Biochemist: The target is the DUF6869 domain-containing protein from Arenicella xantha: MAYAEGVEHDPSNEAIQEFIDVTYDEPEISWKAILEIMSRGPNERVIGALSAGPLEDIIHYHGDAFIERIEEQARNDPSFRHLLGGVWRGGSIEIWNRVIKARNYKSW

The starting binder is a nanobody, numbered sequentially along its chain: DVQLQESGGGLVQAGGSLRLSCAASGSISGFFRTGWWRQAPGKEREFVARINIFGRPTLADSVKGRFTISIDSAENTLALQMNRLKPEDTAVYYCFAWDGTMYWGQGTQVTVSS

Co-folded model of the target and the binder:
Amino acid sequence: MAYAEGVEHDPSNEAIQEFIDVTYDEPEISWKAILEIMSRGPNERVIGALSAGPLEDIIHYHGDAFIERIEEQARNDPSFRHLLGGVWRGGSIEIWNRVIKARNYKSW
Amino acid sequence: DVQLQESGGGLVQAGGSLRLSCAASGSISGFFRTGWWRQAPGKEREFVARINIFGRPTLADSVKGRFTISIDSAENTLALQMNRLKPEDTAVYYCFAWDGTMYWGQGTQVTVSS
């Protein structure tokens, strides 16, 4: 089967899974990996995995350290703003309110 | 097209346990998040627990230490183990799944008597 295991043979998915497995608990590494993966124009499955996984963890557990970078990235990058739309409520109320504003109050 | 069906609800005395299950018509491990919300009479629906595509759980503060959420990929089910139940846990429990679109189950009643 040339397409064994379906979506796992998407080159974007394979690269992303490797980065996520290695860097998941390191927020600075995860942040850089998220931006690198987004720069490659990933498909919606990858975007969903990033938003529900490492980006949500950064926001919920490391929000103080990353919120200004999140705001700046969302201001300058429509695809990152879209990625934020998949993150669910959590972490501190103050950080969460800033995230909602940074994504123009849009979720998916 | 995605159908979710809860089971395992019922009547239980305070301090007791229940295990809820949610069966999905599609692969449950393919969703970015799956979990449970609940709604008591006259109240707004409230978050209980979720598990993401990487297996990381998130639980509401009111149930931490008492409830556990898990996915059984072989049985294609989501489970909520509820221990040390309190009358305040009485509600209809709804399974949900999210892949960018929100899907809801029909709900199962949990009643905790004192």

Structural biologist: All the structures and binding effects here are predictions from modelled interfaces, not measurements.

Biochemist: The first step is W98L, in the binder's CDR3. Trp98 lies against the target's Gly86, Trp88 and Trp108. How does leucine do?

Structural biologist: It ranks worse, so the starting design remains the current lead. The variant cannot be placed reliably on the target, but leucine probably covers less of the two target tryptophans than a broad indole ring does.

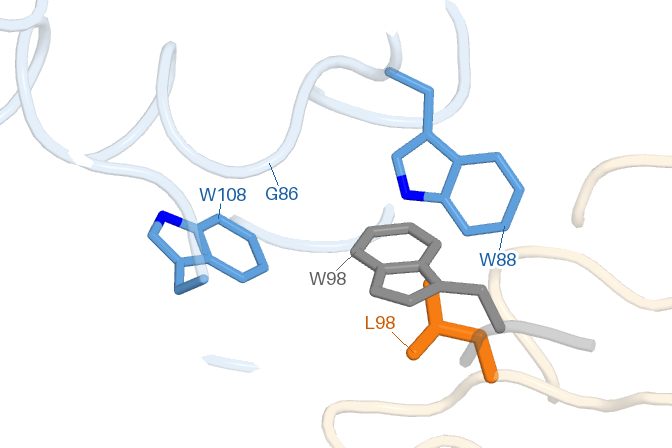
W98L is shown with the old side chain in gray, the new one in orange, and target residues Gly86, Trp88 and Trp108 in blue. In every panel, a dashed line is a polar contact in that particular model; the text goes by what most predictions agree on, which may be fewer bonds.

Biochemist: What about I53L in CDR2, where Ile53 only grazes the target's Arg45?

Structural biologist: That ranks better and becomes the current lead. Leu53 rests against the target's Ala49. Leucine is the same size as isoleucine but branches farther from the backbone, which may suit this helical surface.

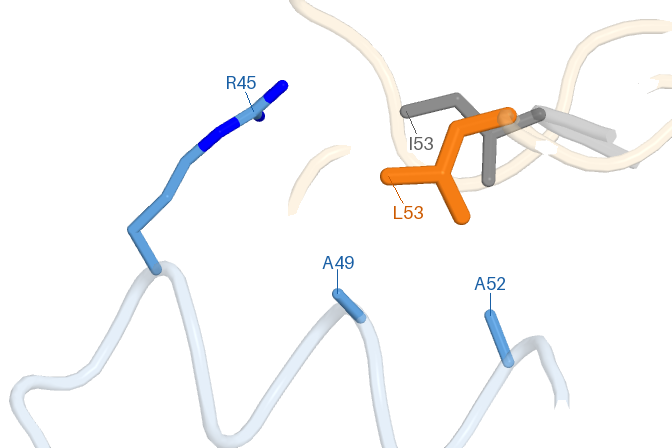
I53L is shown with target residues Arg45, Ala49 and Ala52.

Biochemist: Next is R33N in CDR1. Arg33 contacts the target's Ala52 and Trp88, forms a salt bridge with Glu56 and hydrogen-bonds to the Gly86 backbone.

Structural biologist: The design ranks far worse, and Arg33 stays. No dependable pose emerges. Asparagine is short and neutral, so it cannot form the salt bridge and probably cannot span those partners.

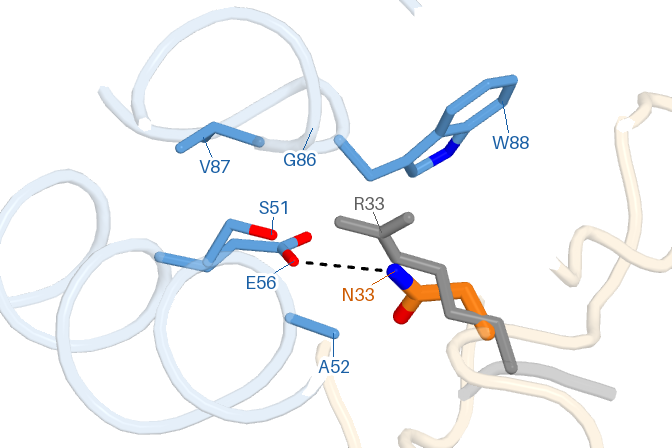
R33N appears among target residues Ala52, Glu56, Gly86 and Trp88.

Biochemist: And F32R, next door? Phe32 sits against the target's Arg45, Gly48 and Ala49.

Structural biologist: It also ranks far worse and is dropped. Its placement is uncertain, but small glycine and alanine residues plausibly leave a flat patch for a ring, whereas arginine would bring positive charge near the target's Arg45.

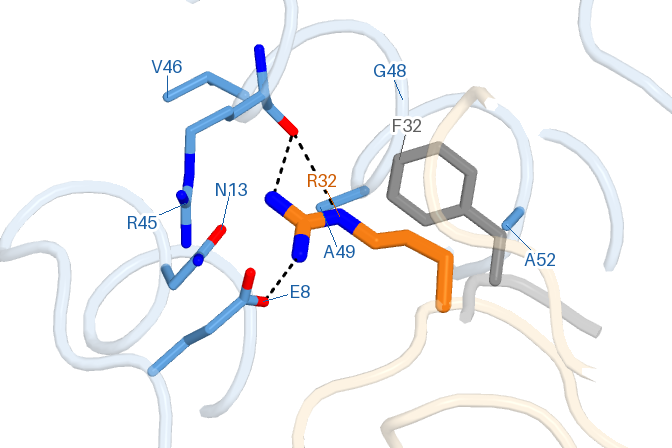
F32R is drawn with target residues including Arg45, Gly48 and Ala49.

Biochemist: G30D and T58L come together. In CDR1, the Gly30 backbone hydrogen-bonds to the target's Arg45, while Thr58 in CDR2 has no consistent partner. What happens?

Structural biologist: The pair ranks far better, and both changes join I53L in the current lead. Asp30 only brushes Arg45, Leu58 meets the target's His60, and the binder shifts. Its Phe47 picks up target Trp88 as its Arg50 leaves that ring, and its Asn52 gains a hydrogen bond to target Asp57. Binder Phe54 trades the target's Ile16 and Ala49 for Tyr24. The benefit may come from this reseating, though neither change can be credited alone.

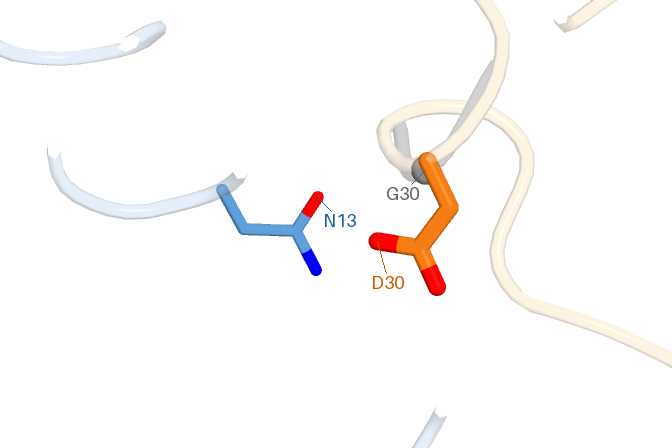
G30D is shown near target Asn13, with the old binder laid onto the new pose.

Biochemist: R33N now returns on this background, where Arg33 still engages the target's Ala52, Glu56, Gly86 and Trp88. How does it fare?

Structural biologist: Again it ranks far worse, leaving the current lead in place. There is no trustworthy pose to inspect, but the shifted interface seems still to depend on arginine's reach and charge.

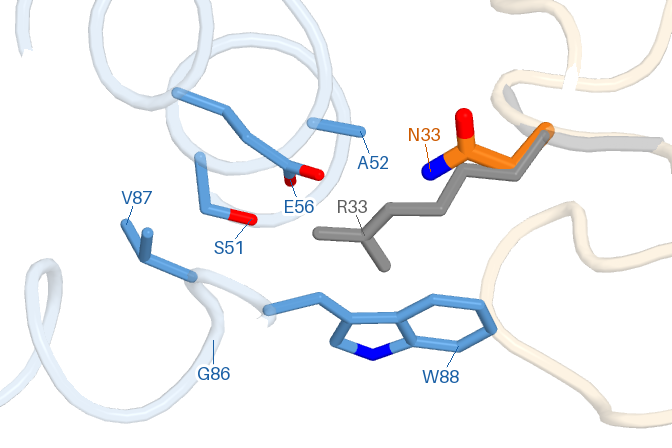
The R33N variant is laid onto the earlier design's pose, beside target Ala52, Glu56, Gly86 and Trp88.

Biochemist: What does F54G do? Phe54, in CDR2, touches the target's Ile20, Tyr24, Gly53, Pro54 and Asp57.

Structural biologist: Glycine ranks worse and is not kept. It makes only glancing contact with the target's Ile20, Ala52, Gly53 and Asp57, and the pose moves. Binder Leu53 gains a backbone hydrogen bond to Ala52, but binder Arg56 loses its salt bridge to target Asp25 and its packing against Asp57. The backbone of binder Pro57 also loses its bond to target Tyr61. Removing the ring probably leaves a largely hydrophobic patch unfilled.

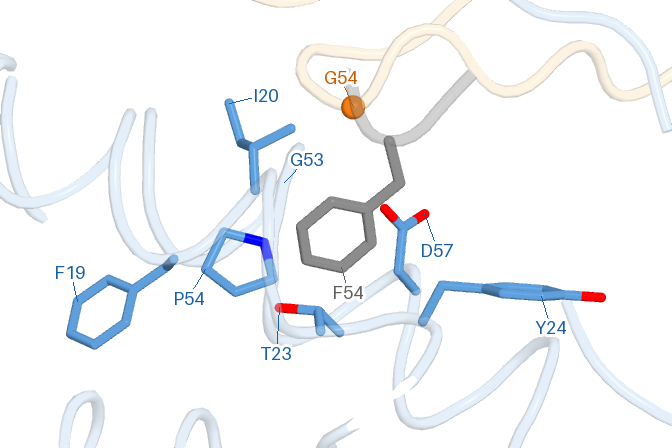
F54G is shown with target Ile20, Tyr24, Gly53, Pro54 and Asp57.

Biochemist: Then comes F54I with Y103D. Phe54 has those same partners, and Tyr103 in CDR3 makes no lasting target contact.

Structural biologist: Together they rank worse, so neither is carried forward. Ile54 keeps the target's Ile20, Tyr24 and Asp57 but misses Gly53 and Pro54, and Asp103 finds no steady partner. Binder Arg56 again stops packing against Asp57, and binder Pro57 loses its bond to target Tyr61. Isoleucine may be too short, although Y103D could also contribute.

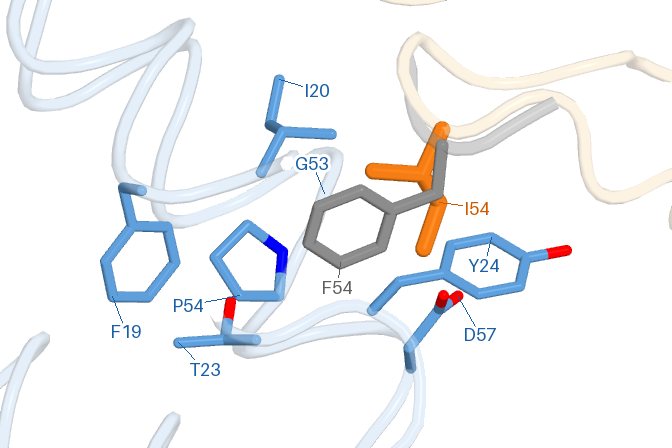
F54I appears beside target Ile20, Tyr24, Gly53, Pro54 and Asp57.

Biochemist: And F54M alone, replacing the same ring against the target's Ile20, Tyr24, Gly53, Pro54 and Asp57?

Structural biologist: Methionine ranks better and enters the current lead. It keeps all those partners and adds the target's Thr23. Binder Leu53 gains a backbone-to-backbone hydrogen bond with target Ala52, and binder Arg56 a hydrogen bond to Tyr24. Meanwhile, the binder's Phe47 and Leu58 let go of target Trp88 and His60, respectively. A long, flexible, nonpolar chain may follow this surface more closely than a rigid ring.

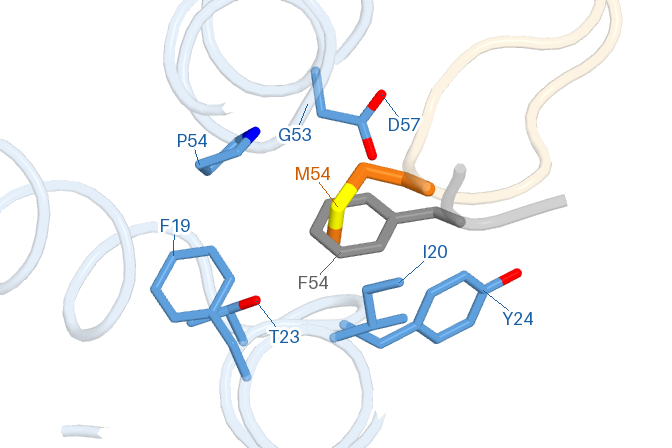
F54M is drawn with target Ile20, Thr23, Tyr24, Gly53, Pro54 and Asp57.

Biochemist: How about R50K in CDR2? Arg50 has a salt bridge to the target's Glu56 and a hydrogen bond to His60.

Structural biologist: It ranks far worse, so Arg50 is retained. The prediction settles on no clear arrangement. Charge alone appears insufficient, perhaps because arginine's longer, forked end can engage both partners at once.

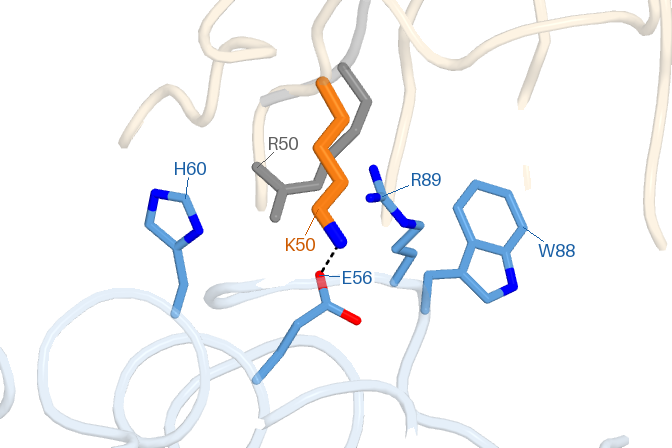
R50K is shown with target Glu56, His60, Trp88 and Arg89.

Biochemist: The next step is G55R, at a CDR2 position with no regular target contact.

Structural biologist: The ranking is about the same, and the current lead keeps glycine. Arg55 just skims the target's Gln17, while binder Asn52 loses its hydrogen bond to target Asp57. The new side chain probably lies too far toward the rim to add much.

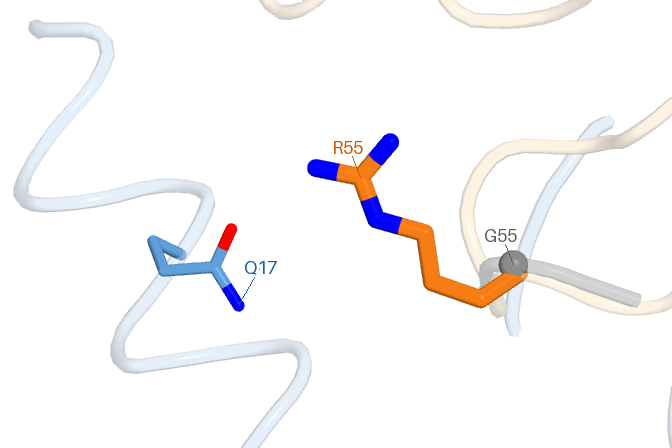
G55R appears near target Gln17.

Biochemist: What of R33Y? Arg33 still has its salt bridge to target Glu56 and its contacts with Ala52, Gly86 and Trp88.

Structural biologist: Tyrosine ranks far worse and is set aside. Its contacts cannot be read with confidence. A ring could in principle lie against Trp88, but it would supply no positive charge for Glu56 and may fit the space poorly.

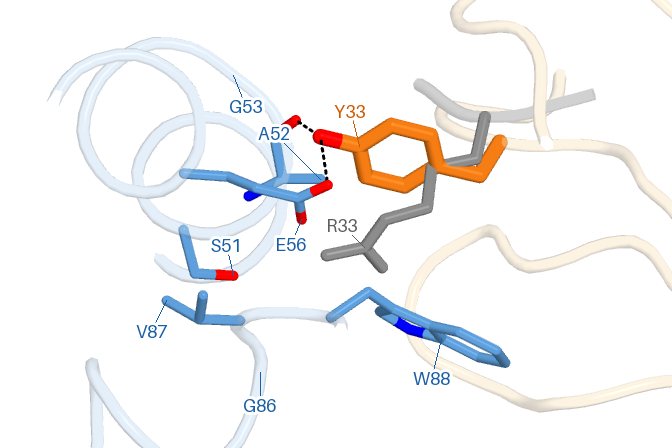
R33Y is drawn among target Ala52, Glu56, Gly86 and Trp88.

Biochemist: Now R33K is paired with L53V. Arg33 has the same partners, and Leu53 contacts the target's Ile16, Ile20, Ala49 and Gly53, with a backbone bond to Ala52.

Structural biologist: This combination ranks far worse, and the current lead stands. Lys33 preserves arginine's set of interactions, whereas Val53 keeps only Ala49. Binder Met54 loses target Asp57, and binder Trp98 trades target Gly48 and Ala52 for Gly86. The binder's Phe47 and Leu58 regain target Trp88 and His60. Valine's shorter reach is a plausible cause, but its effect cannot be separated from lysine's.

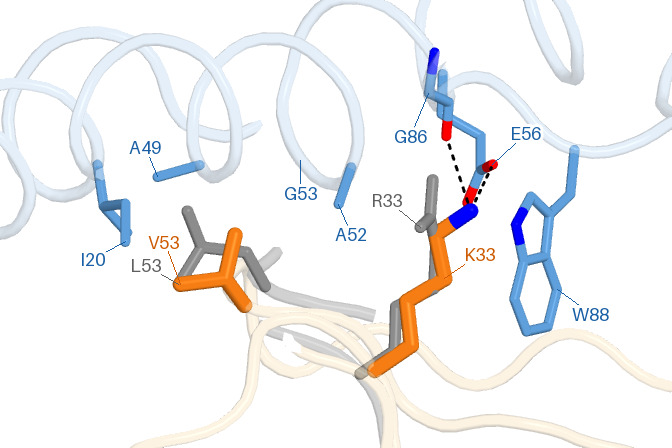
R33K and L53V are shown with target Ile20, Ala49, Ala52, Glu56 and Trp88.

Biochemist: In CDR3, Phe96 leans on the target's Trp88. What follows from F96M?

Structural biologist: It ranks roughly level with the current lead, which keeps Phe96. Met96 also touches Trp88, though binder Asn52 loses its bond to target Asp57. Nonpolar bulk may matter more here than aromaticity.

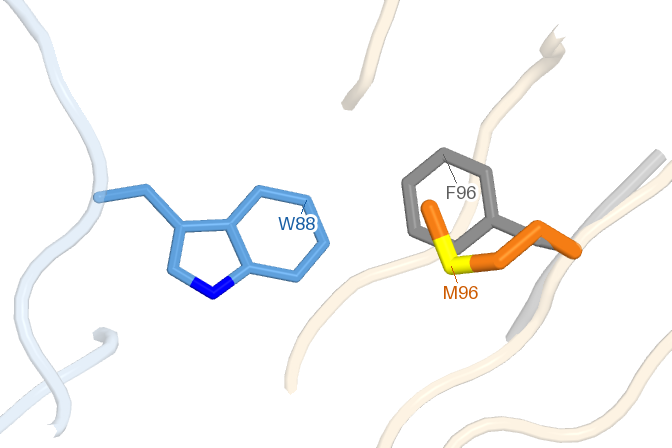
F96M is shown beside target Trp88.

Biochemist: And F32Q, where the binder's ring covers the target's Arg45, Gly48 and Ala49?

Structural biologist: Glutamine ranks far worse, so Phe32 stays. As with arginine here, no convincing pose is found. Since glutamine is neutral, charge repulsion cannot explain both results, and loss of the flat hydrophobic face is the likelier common cause.

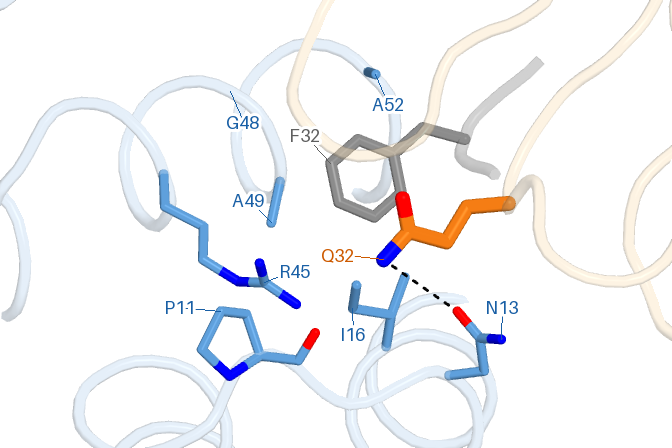
F32Q appears with target residues including Arg45, Gly48 and Ala49.

Biochemist: What about F32W with R33N? Phe32 lies on that same patch, and Arg33 links the target's Ala52, Glu56, Gly86 and Trp88.

Structural biologist: The pair ranks far worse and is discarded. Its binding geometry is unresolved. R33N alone ranks far worse on earlier backgrounds and could account for this, so we learn little about tryptophan at position 32.

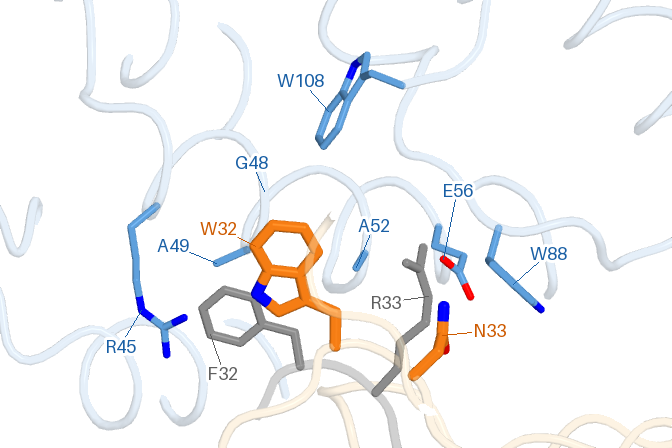
F32W and R33N are drawn with target Arg45, Gly48, Ala49, Glu56 and Trp88.

Biochemist: Next is W98K. In the current lead, Trp98 touches the target's Gly48, Ala52, Trp88 and Trp108.

Structural biologist: With lysine the design ranks far worse, and Trp98 remains. Lys98 holds on to Trp88 alone. The binder's Phe32 and Leu53 gain packing against Ala52, while its Asn52 loses the bond to target Asp57. Like leucine, lysine probably lacks the breadth to span this site, and it puts a charge in nonpolar surroundings.

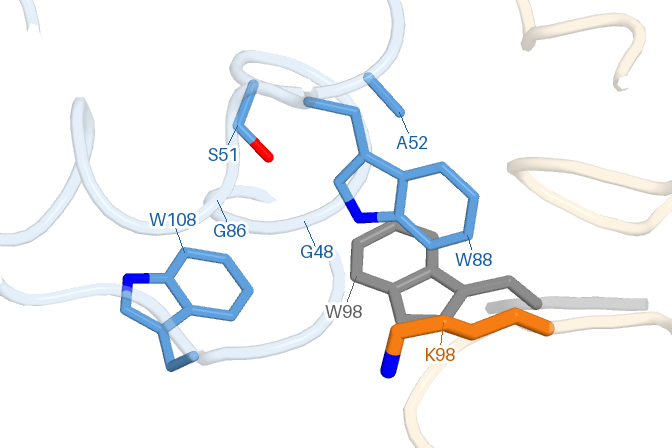
W98K is shown among target Gly48, Ala52, Trp88 and Trp108.

Biochemist: How do L53M and R56Q do together? Leu53 contacts the target's Ile16, Ile20, Ala49, Ala52 and Gly53. Arg56 lies against the target's Tyr24, Asp57 and Tyr61, hydrogen-bonds to Tyr24, and forms salt bridges with Asp25 and Asp57.

Structural biologist: They rank far worse, and neither is adopted. Met53 retains only Ile20, and Gln56 touches Tyr24 and Asp57 without the salt bridges or hydrogen bond. Binder Asn52 loses its bond to the Ala52 backbone, and binder Met54 loses Ile20. Binder Arg50 gains a salt bridge to Asp57, and binder Leu58 returns to target His60. Lost charge pairing and poorer packing could both matter, so neither change can be singled out.

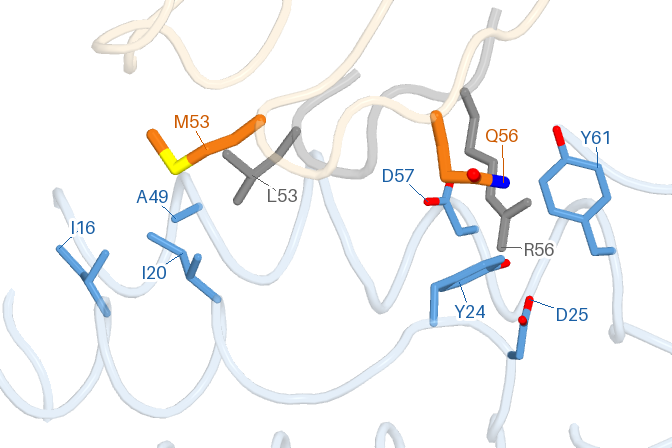
R56Q and L53M appear with target Ile16, Ile20, Tyr24, Asp25, Asp57 and Tyr61.

Biochemist: Which design comes out best overall?

Structural biologist: The one carrying G30D, I53L, F54M and T58L. It ranks far better than the start, and its interface is predicted with confidence.

Its sequence is: DVQLQESGGGLVQAGGSLRLSCAASGSISDFFRTGWWRQAPGKEREFVARINLMGRPLLADSVKGRFTISIDSAENTLALQMNRLKPEDTAVYYCFAWDGTMYWGQGTQVTVSS

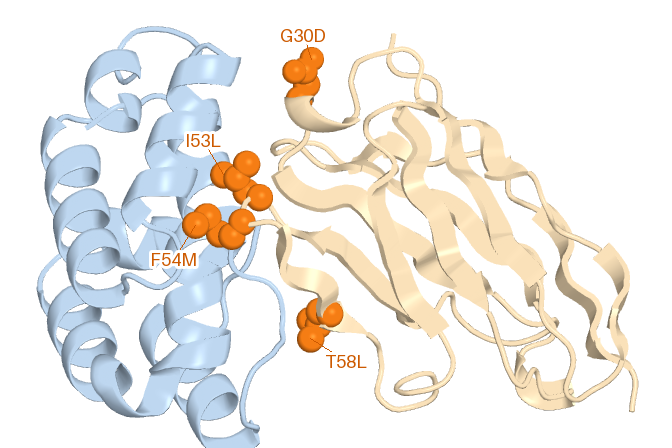
The whole final complex is shown with the target in pale blue, the binder in pale orange, and the side chains that differ from the start as orange spheres.

Biochemist: So what does this target want from a binder?

Structural biologist: The predictions favor arginines facing its acidic residues: binder Arg33 and Arg50 at target Glu56, and binder Arg56 at target Asp25 and Asp57, though Arg56 is only ever changed as part of a pair. Binder Asn52 adds hydrogen bonds to the target's Ala52, Glu56 and Asp57.

Around that polar core, they favor nonpolar side chains of particular shapes. The binder's Phe32 lays a ring over target Gly48 and Ala49, and its broad Trp98 reaches target Trp88 and Trp108. Leucine suits binder position 53, and a long, flexible methionine suits 54, beside target Ile20 and Tyr24. The binder's Phe96 and Met102 also cover Trp88, with methionine tolerated at 96, while its Asp30 and Leu58 are supported only together.

On the binder, the predictions argue against polar replacements at 32, smaller side chains at 98, stripping the side chain from 54, and giving up arginine at 33 or 50. At position 50, even lysine, with the same charge, is predicted to be a poor substitute.